User: A methionine stands out in a loop of this site, between two strands that carry cysteines and basic residues. How does the minibinder meet it?

The target is a DUF2147 domain-containing protein from Alphaproteobacteria: MKPVIFSLFAITLAAGHASAGPLDVFGTFATEEENSHVEIADCGDGTPCGTIVWIDPASVTDGKTPDTATDADGKKILGLTMLQGFEKKAKGWAGGTIYNPKEGKTYSSRMKRLDDGVLEVKGCIAMLCKTQNWKPVG

The starting binder is: GNLLLEYFKSPENVRDGLEEAAEDLGEIPDEEAIERAENLVKVAGLPEEHFEEFKEMIRKKLPKKLAERVIKRAEEVKRELEAQ

Advisor: That methionine is target M127, and binder L18, L40, A44, L46 and F54 gather around it. The binder's first helix lays L4, L5, Y7 and F8 across the neighbouring strands, while its second offers E20 and D24 to a basic patch formed by target R110 and K122. All structures and effects here are computed, so prediction rather than measurement decides each outcome.

User: What does E20K do in the binder's second helix?

Advisor: Predicted affinity is lower. Binder E20 forms a salt bridge with target K122 and a hydrogen bond with target T131, whereas the lysine mutant cannot be placed reliably. A positive charge facing a basic patch is probably repelled. The starting design remains the running best.

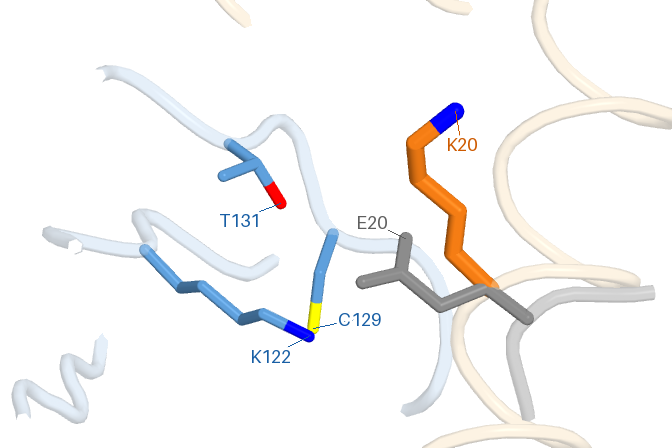
E20K beside target K122, C129 and T131, with the old side chain gray, the new one orange and target residues blue. Only one of the repeated predictions is pictured each time, with dashes for its possible hydrogen bonds; only those that persist from model to model count as bonds in the text.

User: And R36K, in the third helix?

Advisor: This mutant has higher predicted affinity. Binder R36 has no consistent partner on the target, but K36 rests against target M127. Binder L25 also reaches that methionine, while binder V14, L18 and E20 lose contacts with target L128, M127 and T131, respectively. The slimmer lysine may let the target loop settle differently among the helices. R36K is carried forward.

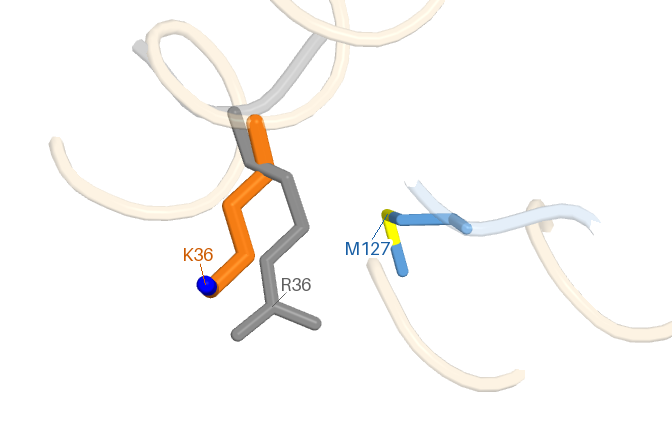
R36K near target M127, with the old binder laid onto the new pose.

User: How does L25Q compare with that running best?

Advisor: Its predicted affinity is far lower. Binder L25, in the second helix, lies against target M127, and with glutamine there the binding arrangement becomes uncertain. A polar amide is likely a poor replacement for leucine beside a greasy methionine side chain.

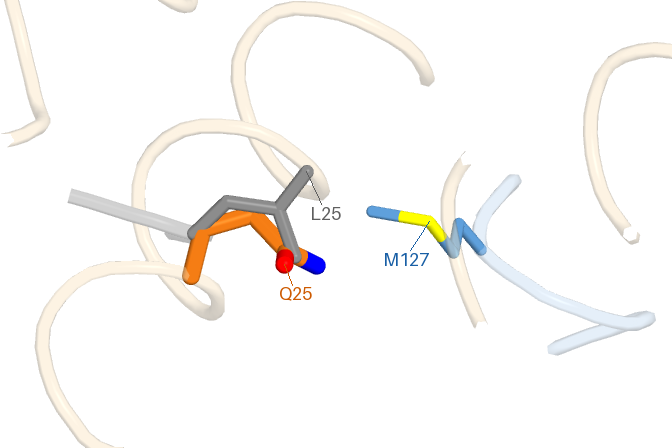
L25Q shown with target M127.

User: What about N2S/D24A together?

Advisor: Predicted affinity is about the same, so neither is kept. In the binder's opening loop, serine preserves the hydrogen bond from N2 to target Y107 and adds contact with target K105. In the second helix, alanine trades the salt bridge from D24 to target R110 for a graze of target M127, which binder L40 stops touching. That bridge may be dispensable, or the substitutions may offset each other.

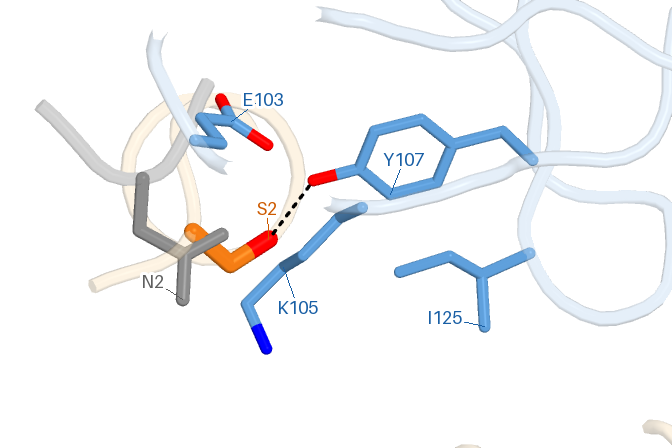
N2S among target E103, K105, Y107 and I125.

User: What happens with E27Q/L40A?

Advisor: Predicted affinity falls far below the running best. Binder E27, in the second helix, only brushes target K91, while L40, in the third, sits against target A126 and M127. The mutant has no dependable placement. Shrinking the leucine could leave a gap beside the target loop, but that effect cannot be separated from the loss of the glutamate's charge.

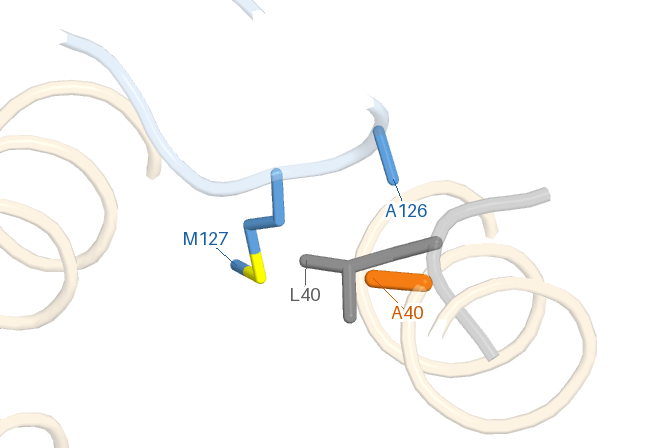
L40A beside target A126 and M127.

User: How does N39F/V43Y fare in the third helix?

Advisor: It gives lower predicted affinity. Binder position 39 only skims target A126, whether asparagine or phenylalanine. Binder V43 fits against that alanine, but tyrosine hardly meets it, and binder L40 loses its contact there too. The rings may be too bulky to sit close to the loop, though neither is tried alone.

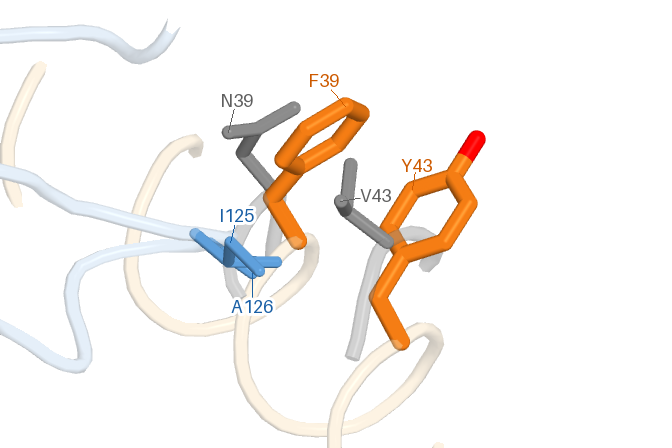
V43Y and N39F with target I125 and A126.

User: And N39I by itself?

Advisor: Predicted affinity is essentially unchanged. Isoleucine makes the same glancing contact with target A126 as asparagine, and binder E20 gains some packing against target K122. Position 39 seems too peripheral for a hydrophobic side chain to add much. The running best still carries only R36K.

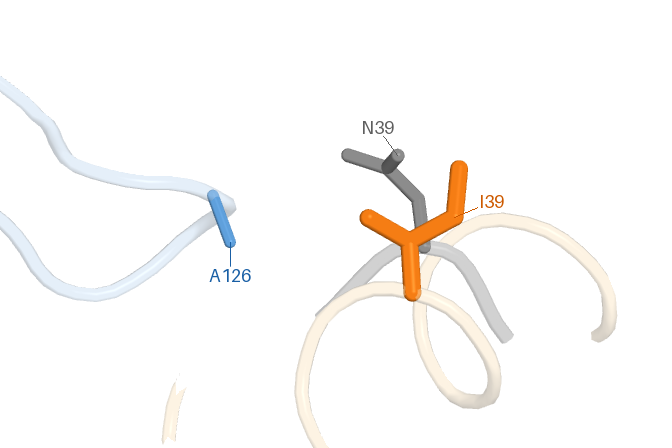
N39I next to target A126.

User: What comes of E27Y/V43G?

Advisor: Much lower predicted affinity. In the running best, binder E27 lightly touches target K91 and binder V43 leans on target A126; the mutant yields no trustworthy complex. Glycine removes a packing side chain and tends to loosen helices, while tyrosine removes a negative charge near a lysine. Either could contribute.

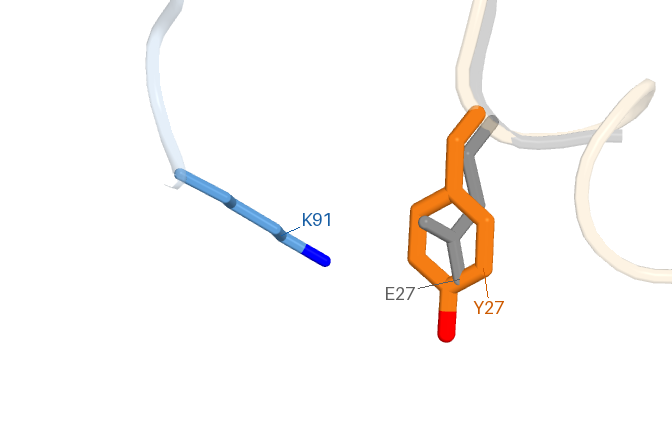
E27Y near target K91, with the mutant laid onto the earlier design's pose.

User: What does L4R do in the first helix?

Advisor: It sharply lowers predicted affinity. Binder L4 nestles among target Y107, G123, C124, I125 and K130, and with arginine the binder finds no well-defined position. This largely nonpolar surface probably cannot accommodate a long, charged side chain, especially next to a lysine.

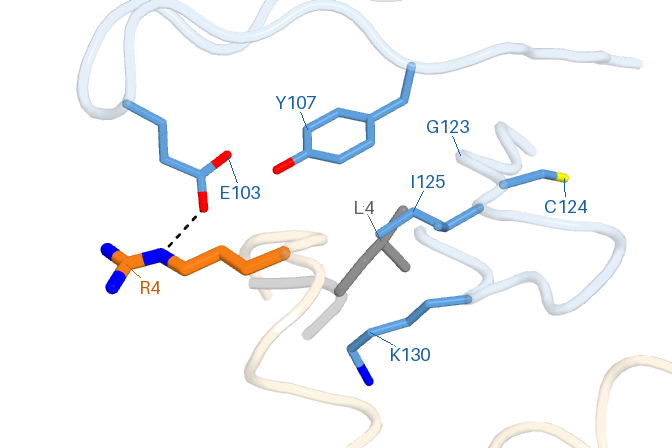
L4R surrounded by target E103, Y107, G123, C124, I125 and K130.

User: How about D24M/A44G?

Advisor: For this pair, predicted affinity is lower. Binder M24 lies against target R110 and M127 but cannot form the aspartate's salt bridge. In the third helix, glycine loses the light touch of A44 on target L128, and binder L40 and V43 both come away from target A126. Since N2S/D24A tolerates losing the same bridge, a loosened third helix is a plausible cause, though it is not isolated.

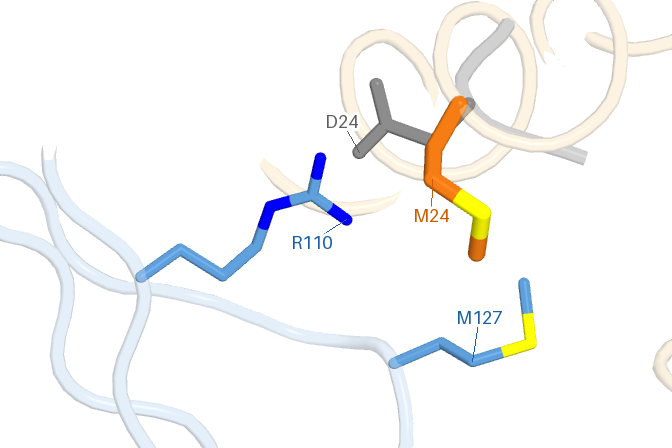
D24M with target R110 and M127.

User: What is the effect of Y7R?

Advisor: Predicted affinity is much lower. Binder Y7, in the first helix, lies along target K130, and the arginine mutant cannot be positioned with confidence. An aromatic ring can cover the hydrocarbon stem of a lysine; arginine presumably does this less well and brings like charges together.

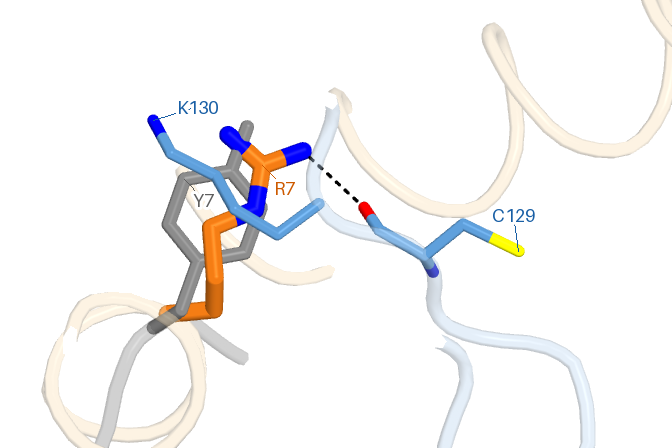
Y7R beside target C129 and K130.

User: Back in the second helix, what about E20L?

Advisor: Leucine lowers predicted affinity. In the running best, binder E20 forms salt bridges with target R110 and K122, whereas L20 merely grazes target K122 and C129. Taken with E20K, this suggests that the negative charge itself is useful, since a neutral replacement also falls short.

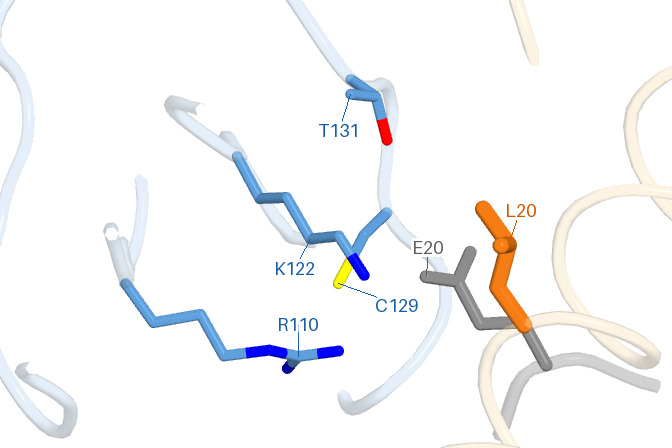
E20L among target R110, K122, C129 and T131.

User: And the double substitution L25R/A44R?

Advisor: This mutant's predicted affinity is far lower. Beforehand, binder L25 meets target M127 and binder A44 just reaches target L128; afterwards, no reliable arrangement emerges. Both arginines would put charge beside hydrophobic target side chains, a likely mismatch, although their separate shares are unknown.

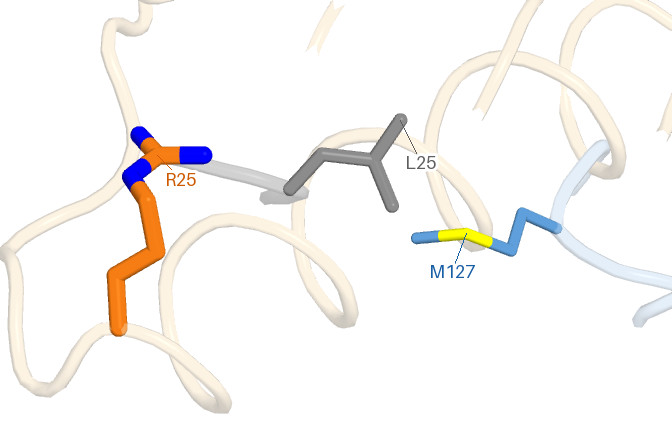
L25R near target M127, with the mutant laid onto the earlier design's pose.

User: How does L3E fare, at the start of the first helix?

Advisor: Predicted affinity is higher. Binder L3 rests against target E103 and makes a backbone hydrogen bond to it. Glutamate still lies against that residue, placing like charges close together, so these contacts do not explain the gain. L3E joins R36K in the running best.

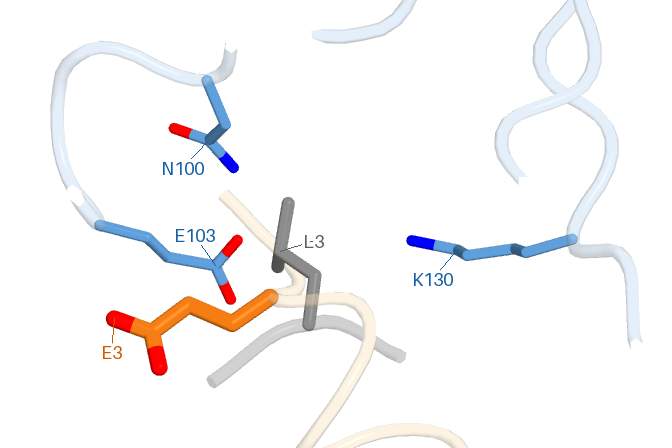
L3E with target N100, E103 and K130.

User: What does D16N/A44F do on that background?

Advisor: It gives higher predicted affinity. Binder position 16, in the second helix, makes no lasting target contact before or after. Where binder A44 only brushes target L128, F44 spreads over target I125, A126 and L128, and binder L40 now meets that leucine too. Filling hydrophobic space is the likelier explanation, but D16N could help indirectly. Both substitutions enter the running best.

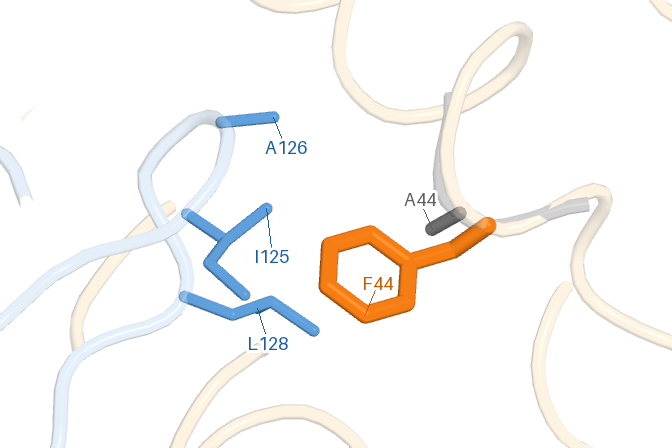
A44F with target I125, A126 and L128, the old binder laid onto the new pose.

User: What happens with Y7E?

Advisor: Predicted affinity drops a long way. Binder E7 still lies against target K130, as the tyrosine does, and their charges are complementary. Evidently that is not enough, perhaps because glutamate lacks the ring's broad packing surface.

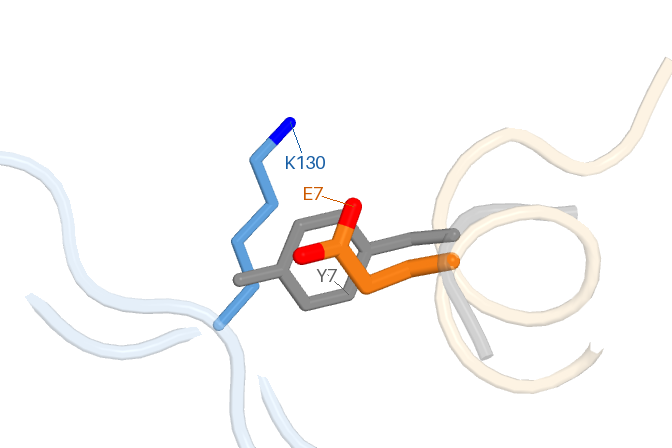
Y7E beside target K130.

User: And Y7D?

Advisor: Here too predicted affinity is far lower. Aspartate keeps the contact with target K130 and even forms a salt bridge to it, while binder E20 adds packing against target K122. With arginine, glutamate and aspartate all costly at binder position 7, the likely preference is for a large, uncharged ring, which an ion pair does not replace.

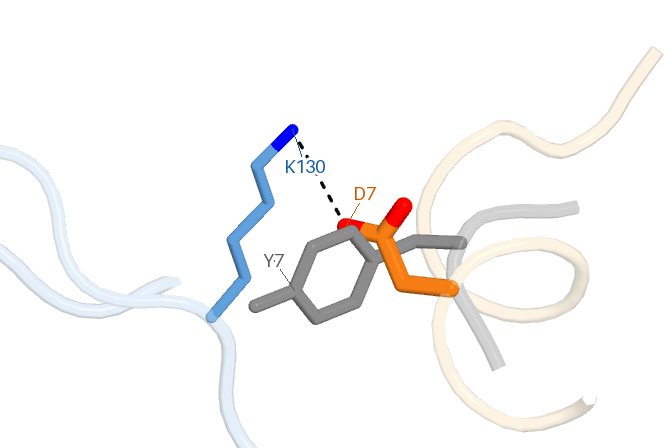
Y7D shown with target K130.

User: How does A21I/V43L compare?

Advisor: Predicted affinity is much lower than for the running best. In the second helix, binder I21 contacts target M127 as alanine does, but in the third, L43 loses the valine's contact with target A126. Binder L25 leaves target M127, and binder L40 shifts from target L128 to M127. The larger side chains may crowd the loop out of its fit, though either substitution could be responsible.

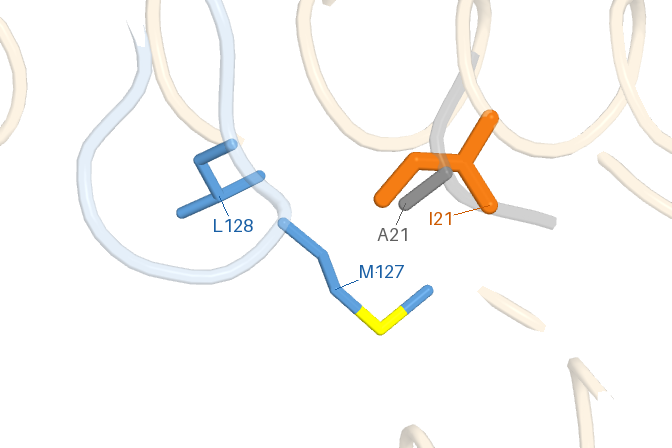
A21I near target M127 and L128.

User: What about G17E, in the second helix?

Advisor: The result is far lower predicted affinity. Binder G17 lightly touches target M127 and L128, while glutamate skims target L128 and C129. Binder V14 gains contact with target L128, but binder L18 loses it, binder A21 leaves target M127, and binder E3 loses a backbone hydrogen bond to target E103. There seems to be little room for a charged side chain here.

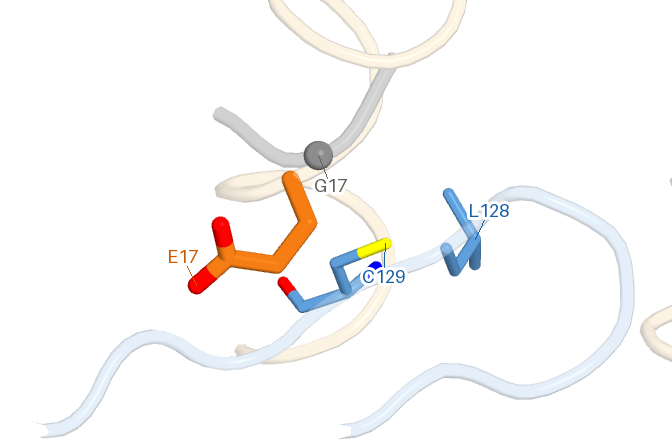
G17E beside target L128 and C129.

User: Which design ranks highest overall?

Advisor: The one carrying L3E/D16N/R36K/A44F. Its predicted affinity is far higher than the starting design's, and its interface is modelled with confidence.

Its sequence is: GNELLEYFKSPENVRNGLEEAAEDLGEIPDEEAIEKAENLVKVFGLPEEHFEEFKEMIRKKLPKKLAERVIKRAEEVKRELEAQ

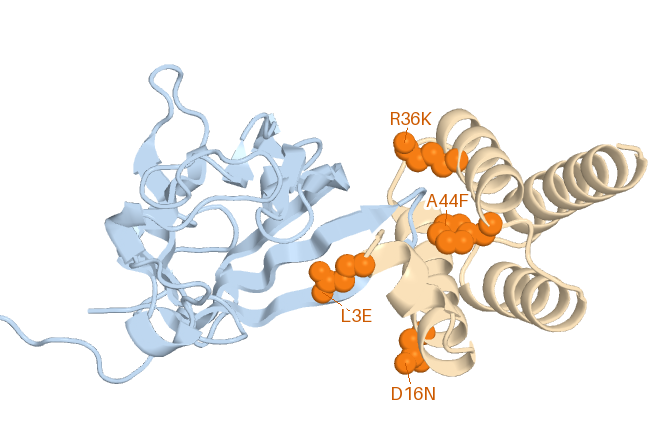
The whole final complex, with the target pale blue, the binder pale orange and side chains that differ from the start as orange spheres.

User: What does this target want from a binder?

Advisor: The predictions favor a close hydrophobic fit around target I125 through L128. Binder A21, L25 and K36 surround target M127, binder V43 meets target A126, and binder F8, L18 and L40 cover target L128. Binder F44 spans this stretch, although its gain is seen only together with D16N. Along the target's strands, the predictions favor leucine at binder position 4, tyrosine at 7 against target K130, and glutamate at 20 facing target R110 and K122. They also prefer glutamate to leucine at binder position 3, for unclear reasons.

They disfavor charge at binder positions 4, 7 and 17, a polar side chain at 25, and losing the acid at 20. Paired substitutions further suggest keeping binder position 21 small, 40 a leucine and 43 a valine: added bulk appears useful only where the target loop leaves room for it.